The starting design is a nanobody that sits against an FHA domain-containing protein from Hyphomicrobiales, using all three CDR loops and part of its framework.

Target sequence: MSNETKITRRGEASGSGEALDDISTQLIRDKSNQVIGKLTVVEGPGAGNSVNVYSGTNQIGRGNDMRIQVNFGDDTISRQQHAVITYDAKNLEVRIYDGGKPGGLWVNGNRITADQAVKFGDLIKLGETTLKLEQA

Starting nanobody: EVQLVESGGGLVQAGGSLRLFCAASGFSLRLYDTAWLRQAPGKRREWVALIFVSGSTRYADSVKDRFTISRDNAKNTVSLQMNSLKPEDTAIYFCARIDNFGRALWGQGTQVTVSS

The predicted pose of the binder on its target:
Amino acid sequence: MSNETKITRRGEASGSGEALDDISTQLIRDKSNQVIGKLTVVEGPGAGNSVNVYSGTNQIGRGNDMRIQVNFGDDTISRQQHAVITYDAKNLEVRIYDGGKPGGLWVNGNRITADQAVKFGDLIKLGETTLKLEQA
Amino acid sequence: EVQLVESGGGLVQAGGSLRLFCAASGFSLRLYDTAWLRQAPGKRREWVALIFVSGSTRYADSVKDRFTISRDNAKNTVSLQMNSLKPEDTAIYFCARIDNFGRALWGQGTQVTVSS
């Protein structure tokens, strides 16, 4: 009945423990810890609050394991990957990706289901919360 | 039931090519940064290639210009094209999902053996 070897393998050390080594962690986190902007709640629970947007990959959701945690009382925002925002410093491009969650994702009032470019000043709605993407 | 399953490994002569596949279930690969890792006998697990959510890629110096990581969002798979293989590429290769804390979830791995 139990075929959960994947989880057990994750816990089984092959010398350095459960996580990726320091180089892989640095590739993902260190180069993408630069703050490039913020999302400010302009409507819905938590209006007036801001959260940072970083270079690289930013998963958005209510969970405390999200790089961008939006947890001000809107339970229609999914805990995990409601959306993802990426910033590509080489191309100076911000993109948003729909997580496929029931609460939905809108950019400037248009429901989206595929990734698209966004720019500073755009309004992003997750569930019942509207966020404005602002320059840092 | 989050799962990653690697396949496509085998025995190949030096200078040859091989393509590895990783199938994900229980989550969408398009929303995660994904990596190939490898572990040779007696050595630590090391990263090989990385593909970001955006599609940008990174490679370890030892495989750059020989290996290509790619992702097929429709099939929920990630692959590694390995060209110009060398005996030092012999290892178990793992597909990994990378979380926001740099931790990896990986599968059982697939053996690649490169003979001289």
């Amino acid at each position: 009945m139990s075929n959960e070897t994947k989880i057990t393998r994750r816990g089984e050390a092959s010398g350095s423990g459960e996580a990726l080594d320091d180089i892989s962690t640095q590739l993902i986190r260190d180069k993408s810890n630069q703050v490039i902007g913020k999302l400010t709640v302009v409507e819905g629970p938590g209006a007036g609050n801001s959260v940072n947007v970083y270079s690289g990959t930013n998963q958005i959701g209510r969970g405390n394991d999200m790089r961008i945690q939006v947890n001000f009382g809107d339970d229609t925002i999914s805990r995990q990957q409601h959306a993802v925002i990426t910033y590509d410093a080489k191309n100076l491009e911000v993109r948003i990706y729909d997580g496929g969650k029931p609460g939905g994702l809108w950019v400037n009032g248009n429901r989206i289901t595929a990734d698209q470019a966004v720019k500073f000043g755009d309004l992003i709605k997750l569930g019942e919360t509207t966020l404005k993407l602002e320059q840092a | 039931e989050v799962q990653l399953v690697e396949s496509g490994g085998g025995l190949v002569q030096a200078g040859g090519s091989l393509r590895l596949f990783c199938a994900a279930s229980g989550f969408s690969l398009r929303l995660y940064d994904t990596a190939w890792l490898r572990q040779a006998p007696g050595k630590r697990r090391e990263w090989v290639a990385l593909i970001f959510v955006s599609g940008s890629t990174r490679y370890a110096d030892s495989v750059k210009d020989r290996f290509t990581i790619s992702r097929d969002n429709a099939k929920n798979t990630v692959s590694l094209q390995m060209n110009s293989l060398k005996p030092e590429d012999t290892a178990i290769y793992f597909c990994a999902r990378i979380d926001n804390f740099g931790r990896a979830l990986w599968g059982q791995g697939t053996q690649v053996t490169v003979s001289s």

All structures and outcomes here are computed, so statements about binding are predictions, not measurements. Residues are numbered sequentially along each chain rather than by an antibody scheme.

In CDR1, Leu31 rests against the target's Gln81, Val84 and Gly99, while Arg30, Tyr32 and Asp33 make hydrogen bonds. Val53 in CDR2 meets the target's Thr57, Thr86 and Tyr97, and Asn100 in CDR3 reaches its Gln59 and Arg67. Framework residues Leu37 and Trp47 lean on a helical stretch of the target.

Trial 1. What does the substitution N100D do in CDR3?

Prediction: It ranks better than the start. Asn100 hydrogen-bonds to the target's Gln59 and, through its own backbone, to Arg29. In a shifted pose, Asp100 instead bonds to the backbones of Gln59 and Arg67 and lies against both. A carboxylate plausibly suits backbone NH groups and a nearby arginine. The binder's Tyr32 also gains contact with Gln59, while its Trp47 leaves the target's Leu27. N100D is carried forward.

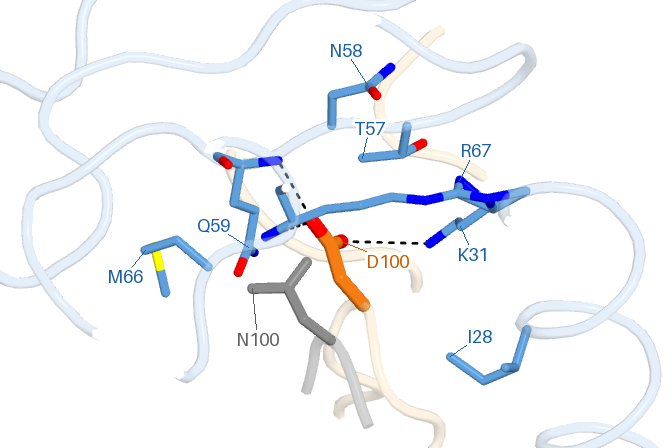
N100D, with the old side chain gray, the new one orange and target residues, including Gln59 and Arg67, blue. Throughout, dashed lines are the polar contacts of just the one model drawn; some don't hold up in repeat predictions, and the text doesn't count them.

Trial 2. How does S54W fare in CDR2?

Prediction: It comes out far ahead of the N100D design. Ser54 only grazes the target's Thr86 and Tyr97, whereas Trp54 lies across Gly56, Thr86 and Asp88 and hydrogen-bonds to Asp88. The broad indole probably covers surface that serine leaves open. The pose moves, costing Leu31 its contact with target Gly99 and Asp100 its bond to target Arg67. The best design so far becomes N100D/S54W.

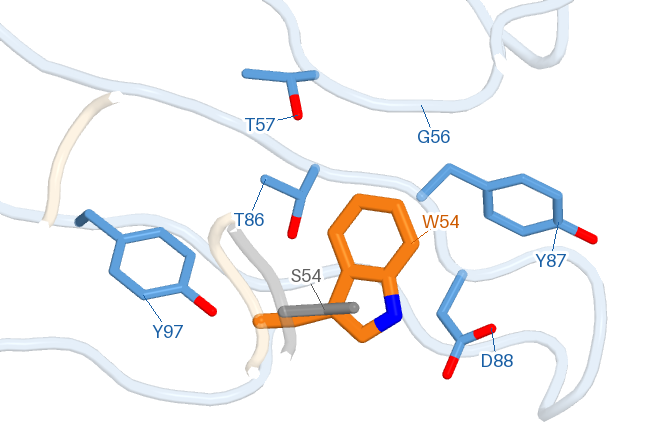
S54W beside the target's Gly56, Thr86 and Asp88.

Trial 3. What follows from Y32Q in CDR1?

Prediction: It ranks about level with the best design so far. Tyr32 presses against the target's Gln59 and Gln81 and hydrogen-bonds to Gln81. Glutamine gives up the packing but keeps the bond, suggesting that the ring adds little. Tyr32 stays.

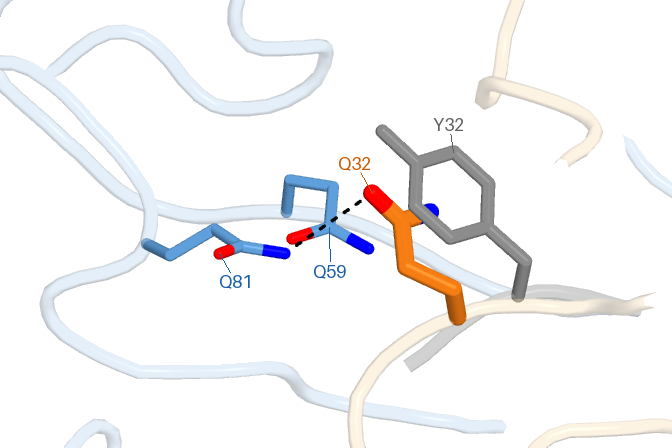
Y32Q with the target's Gln59 and Gln81.

Trial 4. And a negative charge there, Y32E?

Prediction: Computed binding is essentially unchanged. Glutamate also loses tyrosine's packing, but can accept a hydrogen bond from the target's Gln81. It is not adopted.

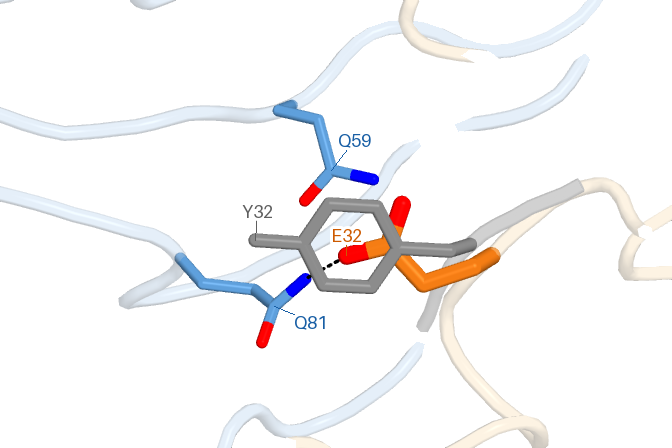
Y32E near the target's Gln59 and Gln81.

Trial 5. What happens with W54L in CDR2?

Prediction: It underperforms in silico by a wide margin. Leucine still touches the target's Asp88, but loses the hydrogen bond to it and the contacts with Gly56 and Thr86. Hydrophobicity alone apparently cannot replace the indole's breadth and NH donor, so Trp54 remains.

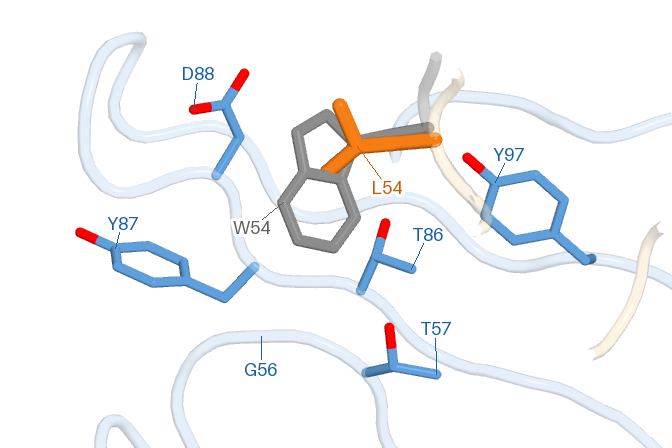
W54L beside the target's Gly56, Thr86 and Asp88.

Trial 6. Where does Y32D, a shorter acid in CDR1, land?

Prediction: The ranking hardly moves. Aspartate keeps the bond to the target's Gln81 without tyrosine's packing, and the binder's Asp100 regains its bond to the backbone of target Arg67. Tyrosine is retained.

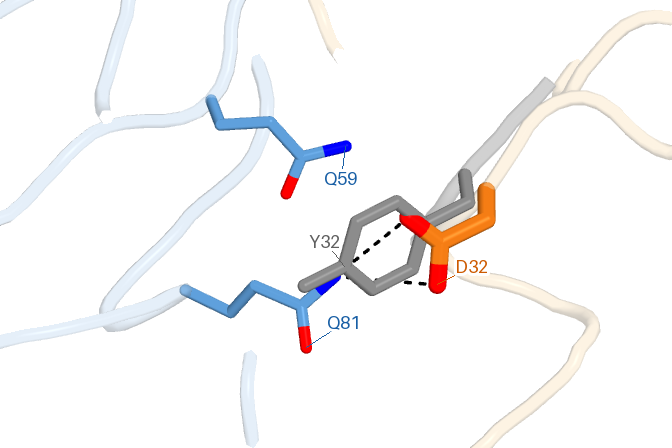
Y32D with the target's Gln59 and Gln81.

Trial 7. What does L50K do in CDR2?

Prediction: It roughly ties with the best design so far. Leu50's nonpolar contact with the target's Leu27 gives way to a lysine hydrogen bond to that residue's backbone, and Asp100 again bonds to target Arg67. Gains and losses may cancel. Leu50 stays.

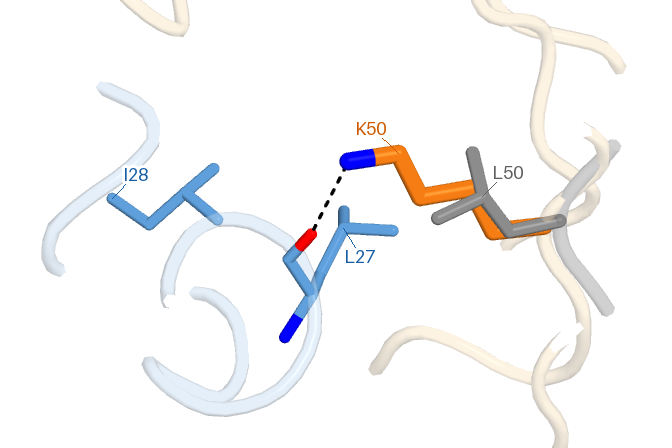
L50K near the target's Leu27 and Ile28.

Trial 8. How about L31R in CDR1?

Prediction: It ranks far worse. Leu31 nestles against the target's Gln81 and Val84, with its backbone bonded to Gln59. The variant cannot be placed reliably, so its contacts are unknown, but a long, charged side chain may fit this partly nonpolar spot poorly. Leu31 is kept.

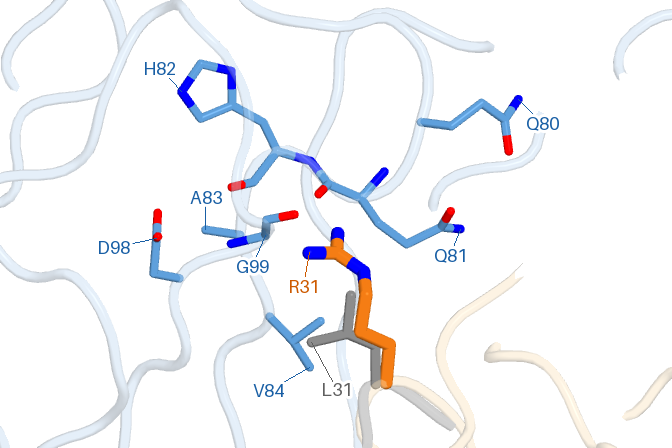
L31R laid onto the earlier design's pose, near the target's Gln81, Val84 and Gly99.

Trial 9. Does a different ring in CDR1, Y32H, matter?

Prediction: Modelled binding stays about the same. Histidine keeps the hydrogen bond to the target's Gln81 and sheds tyrosine's packing, like the other polar replacements. It is not carried forward.

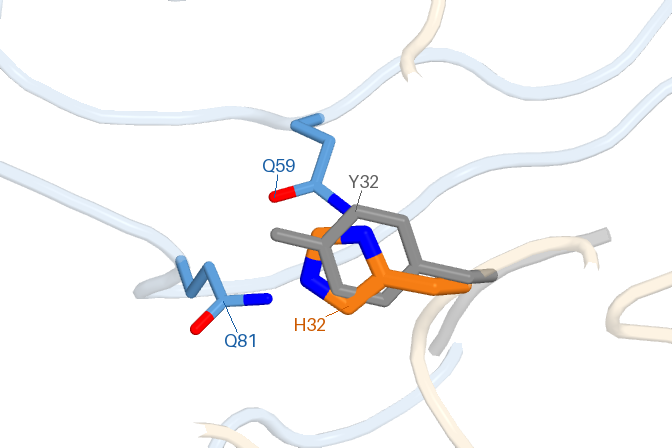
Y32H beside the target's Gln59 and Gln81.

Trial 10. What comes of R103S in CDR3?

Prediction: It comes out about even. Arg103 has no lasting partner on the target, and serine merely brushes Ile7, which probably explains the indifference. The binder's Asp100 trades contact with target Asn58 for the bond to Arg67. Arg103 remains.

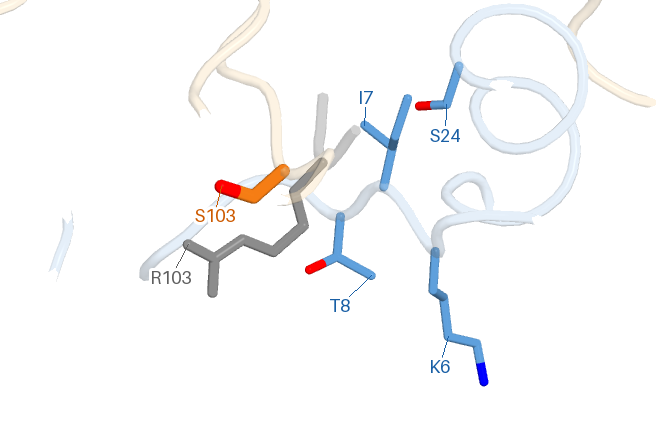
R103S near the target's Lys6, Ile7 and Thr8.

Trial 11. How does L31V compare in CDR1?

Prediction: Computed binding is far weaker. Valine keeps leucine's backbone bond to the target's Gln59 and still meets Gln81 and Val84. The pose shifts and the binder's Tyr32 leaves Gln59, but the position 32 variants lose that contact harmlessly. The contacts therefore do not explain the drop; perhaps the shorter, beta-branched valine fills the site less well. Leu31 stays.

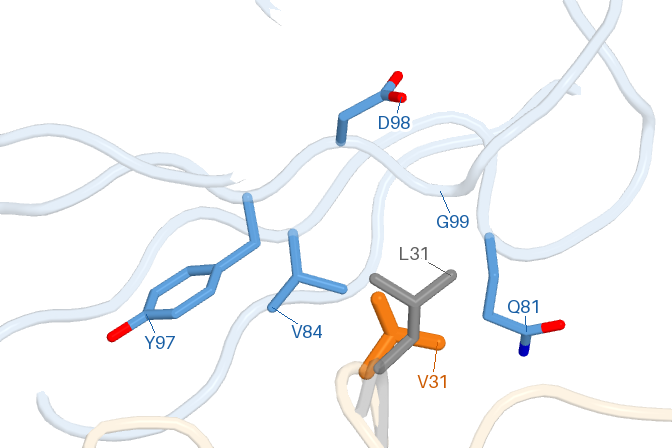
L31V with the target's Gln81 and Val84.

Trial 12. What does added bulk in CDR3, A104L, do?

Prediction: It ranks much the same. In the best design so far, Ala104 no longer holds a consistent target contact, and leucine only skims the target's Leu20, likely burying little. Alanine is kept.

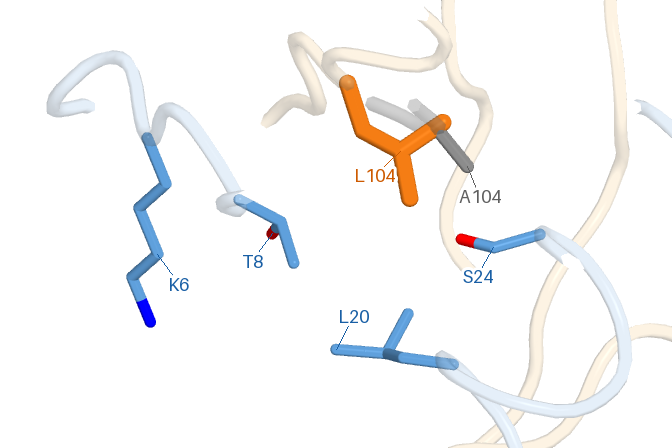
A104L near the target's Leu20 and Ser24.

Trial 13. What about L50M in CDR2?

Prediction: It performs about equally in silico. The more flexible methionine touches the target's Leu27 more lightly than leucine does, suggesting that close packing here is not decisive. Leu50 remains.

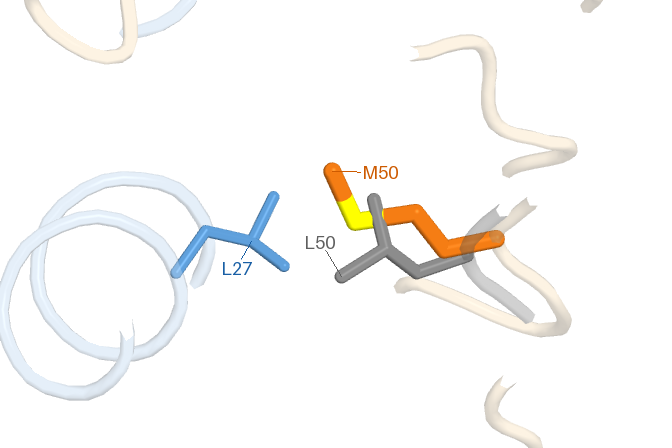
L50M beside the target's Leu27.

Trial 14. How does A104G, removing a CDR3 side chain, turn out?

Prediction: It is neither clearly ahead nor behind. Where alanine has no stable contact, glycine grazes the target's Ile7 and Thr8. The binder's Leu105 picks up target Arg9 and its Asp100 bonds to target Arg67, without evident benefit. Ala104 stays.

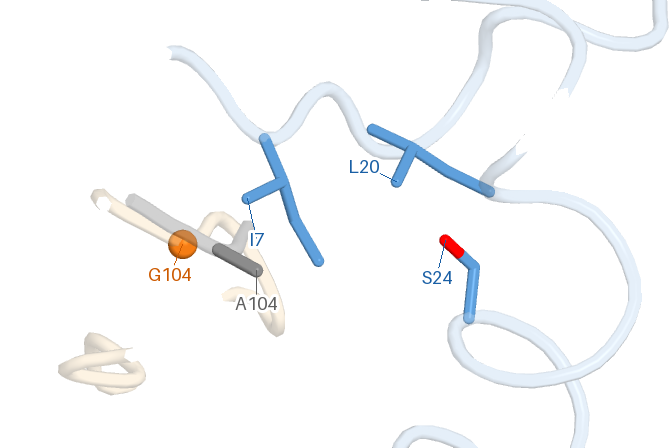
A104G with the target's Ile7, Leu20 and Ser24.

Trial 15. What is the effect of L105V in CDR3?

Prediction: Expected binding holds roughly steady. Leu105 lies against the target's Arg10, whereas valine just reaches Gly15. That contact with a target loop seems to contribute little. The substitution is not kept.

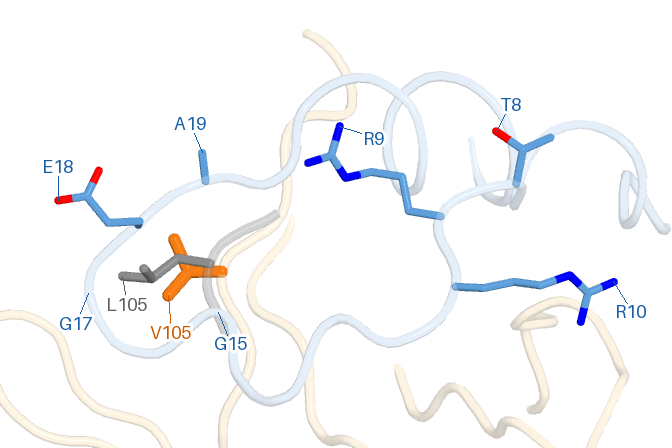
L105V near the target's Arg10 and Gly15.

Trial 16. Where does L31N in CDR1 rank?

Prediction: It falls far behind the best design so far. No dependable pose emerges to compare with leucine's packing on the target's Gln81 and Val84. Asparagine is similarly branched but polar; taken with arginine and valine, this suggests that the site needs both leucine's shape and its nonpolar character.

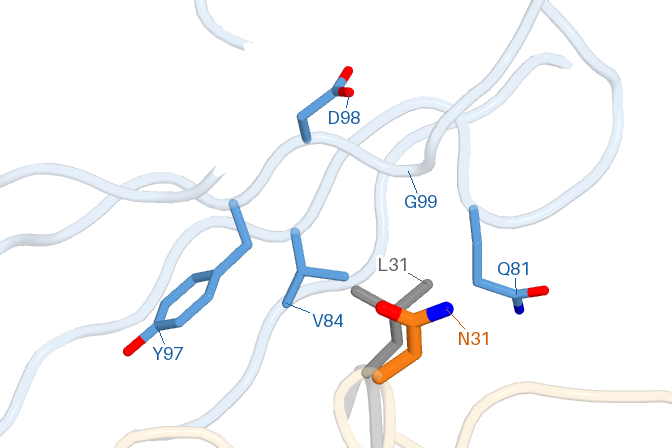
L31N laid onto the earlier design's pose, near the target's Gln81 and Val84.

The best design overall is N100D/S54W, which ranks far better than the start and has a confidently modelled interface.

Final nanobody: EVQLVESGGGLVQAGGSLRLFCAASGFSLRLYDTAWLRQAPGKRREWVALIFVWGSTRYADSVKDRFTISRDNAKNTVSLQMNSLKPEDTAIYFCARIDDFGRALWGQGTQVTVSS

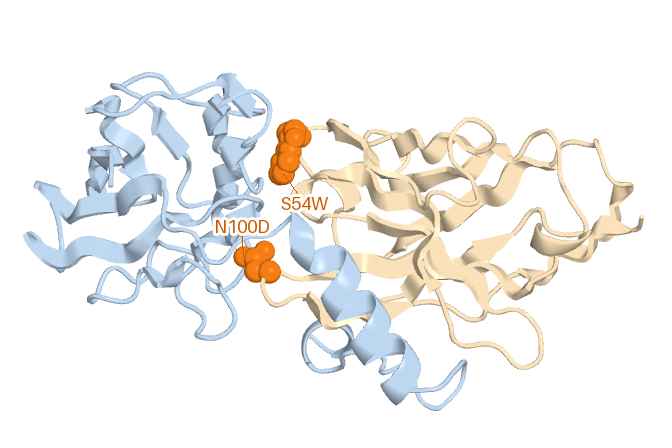
The whole final complex, with the target pale blue, the binder pale orange and the N100D/S54W side chains as orange spheres.

What does this target want from a binder? The predictions favor leucine at binder position 31, against the target's Gln81 and Val84; tryptophan at 54, covering Gly56 and Thr86 while bonding to Asp88; and aspartate at 100, beside Arg67 and the backbone of Gln59. Binder residues Arg30, Asp33 and Val53 and the framework also contact the target, but their importance is untested.

Binder position 32 accepts every polar replacement tried, each preserving the bond to the target's Gln81. Positions 50, 103, 104 and 105 tolerate the tested changes without predicted gain. The substitutions to avoid are arginine, valine or asparagine at 31 and a smaller side chain, such as serine or leucine, at 54.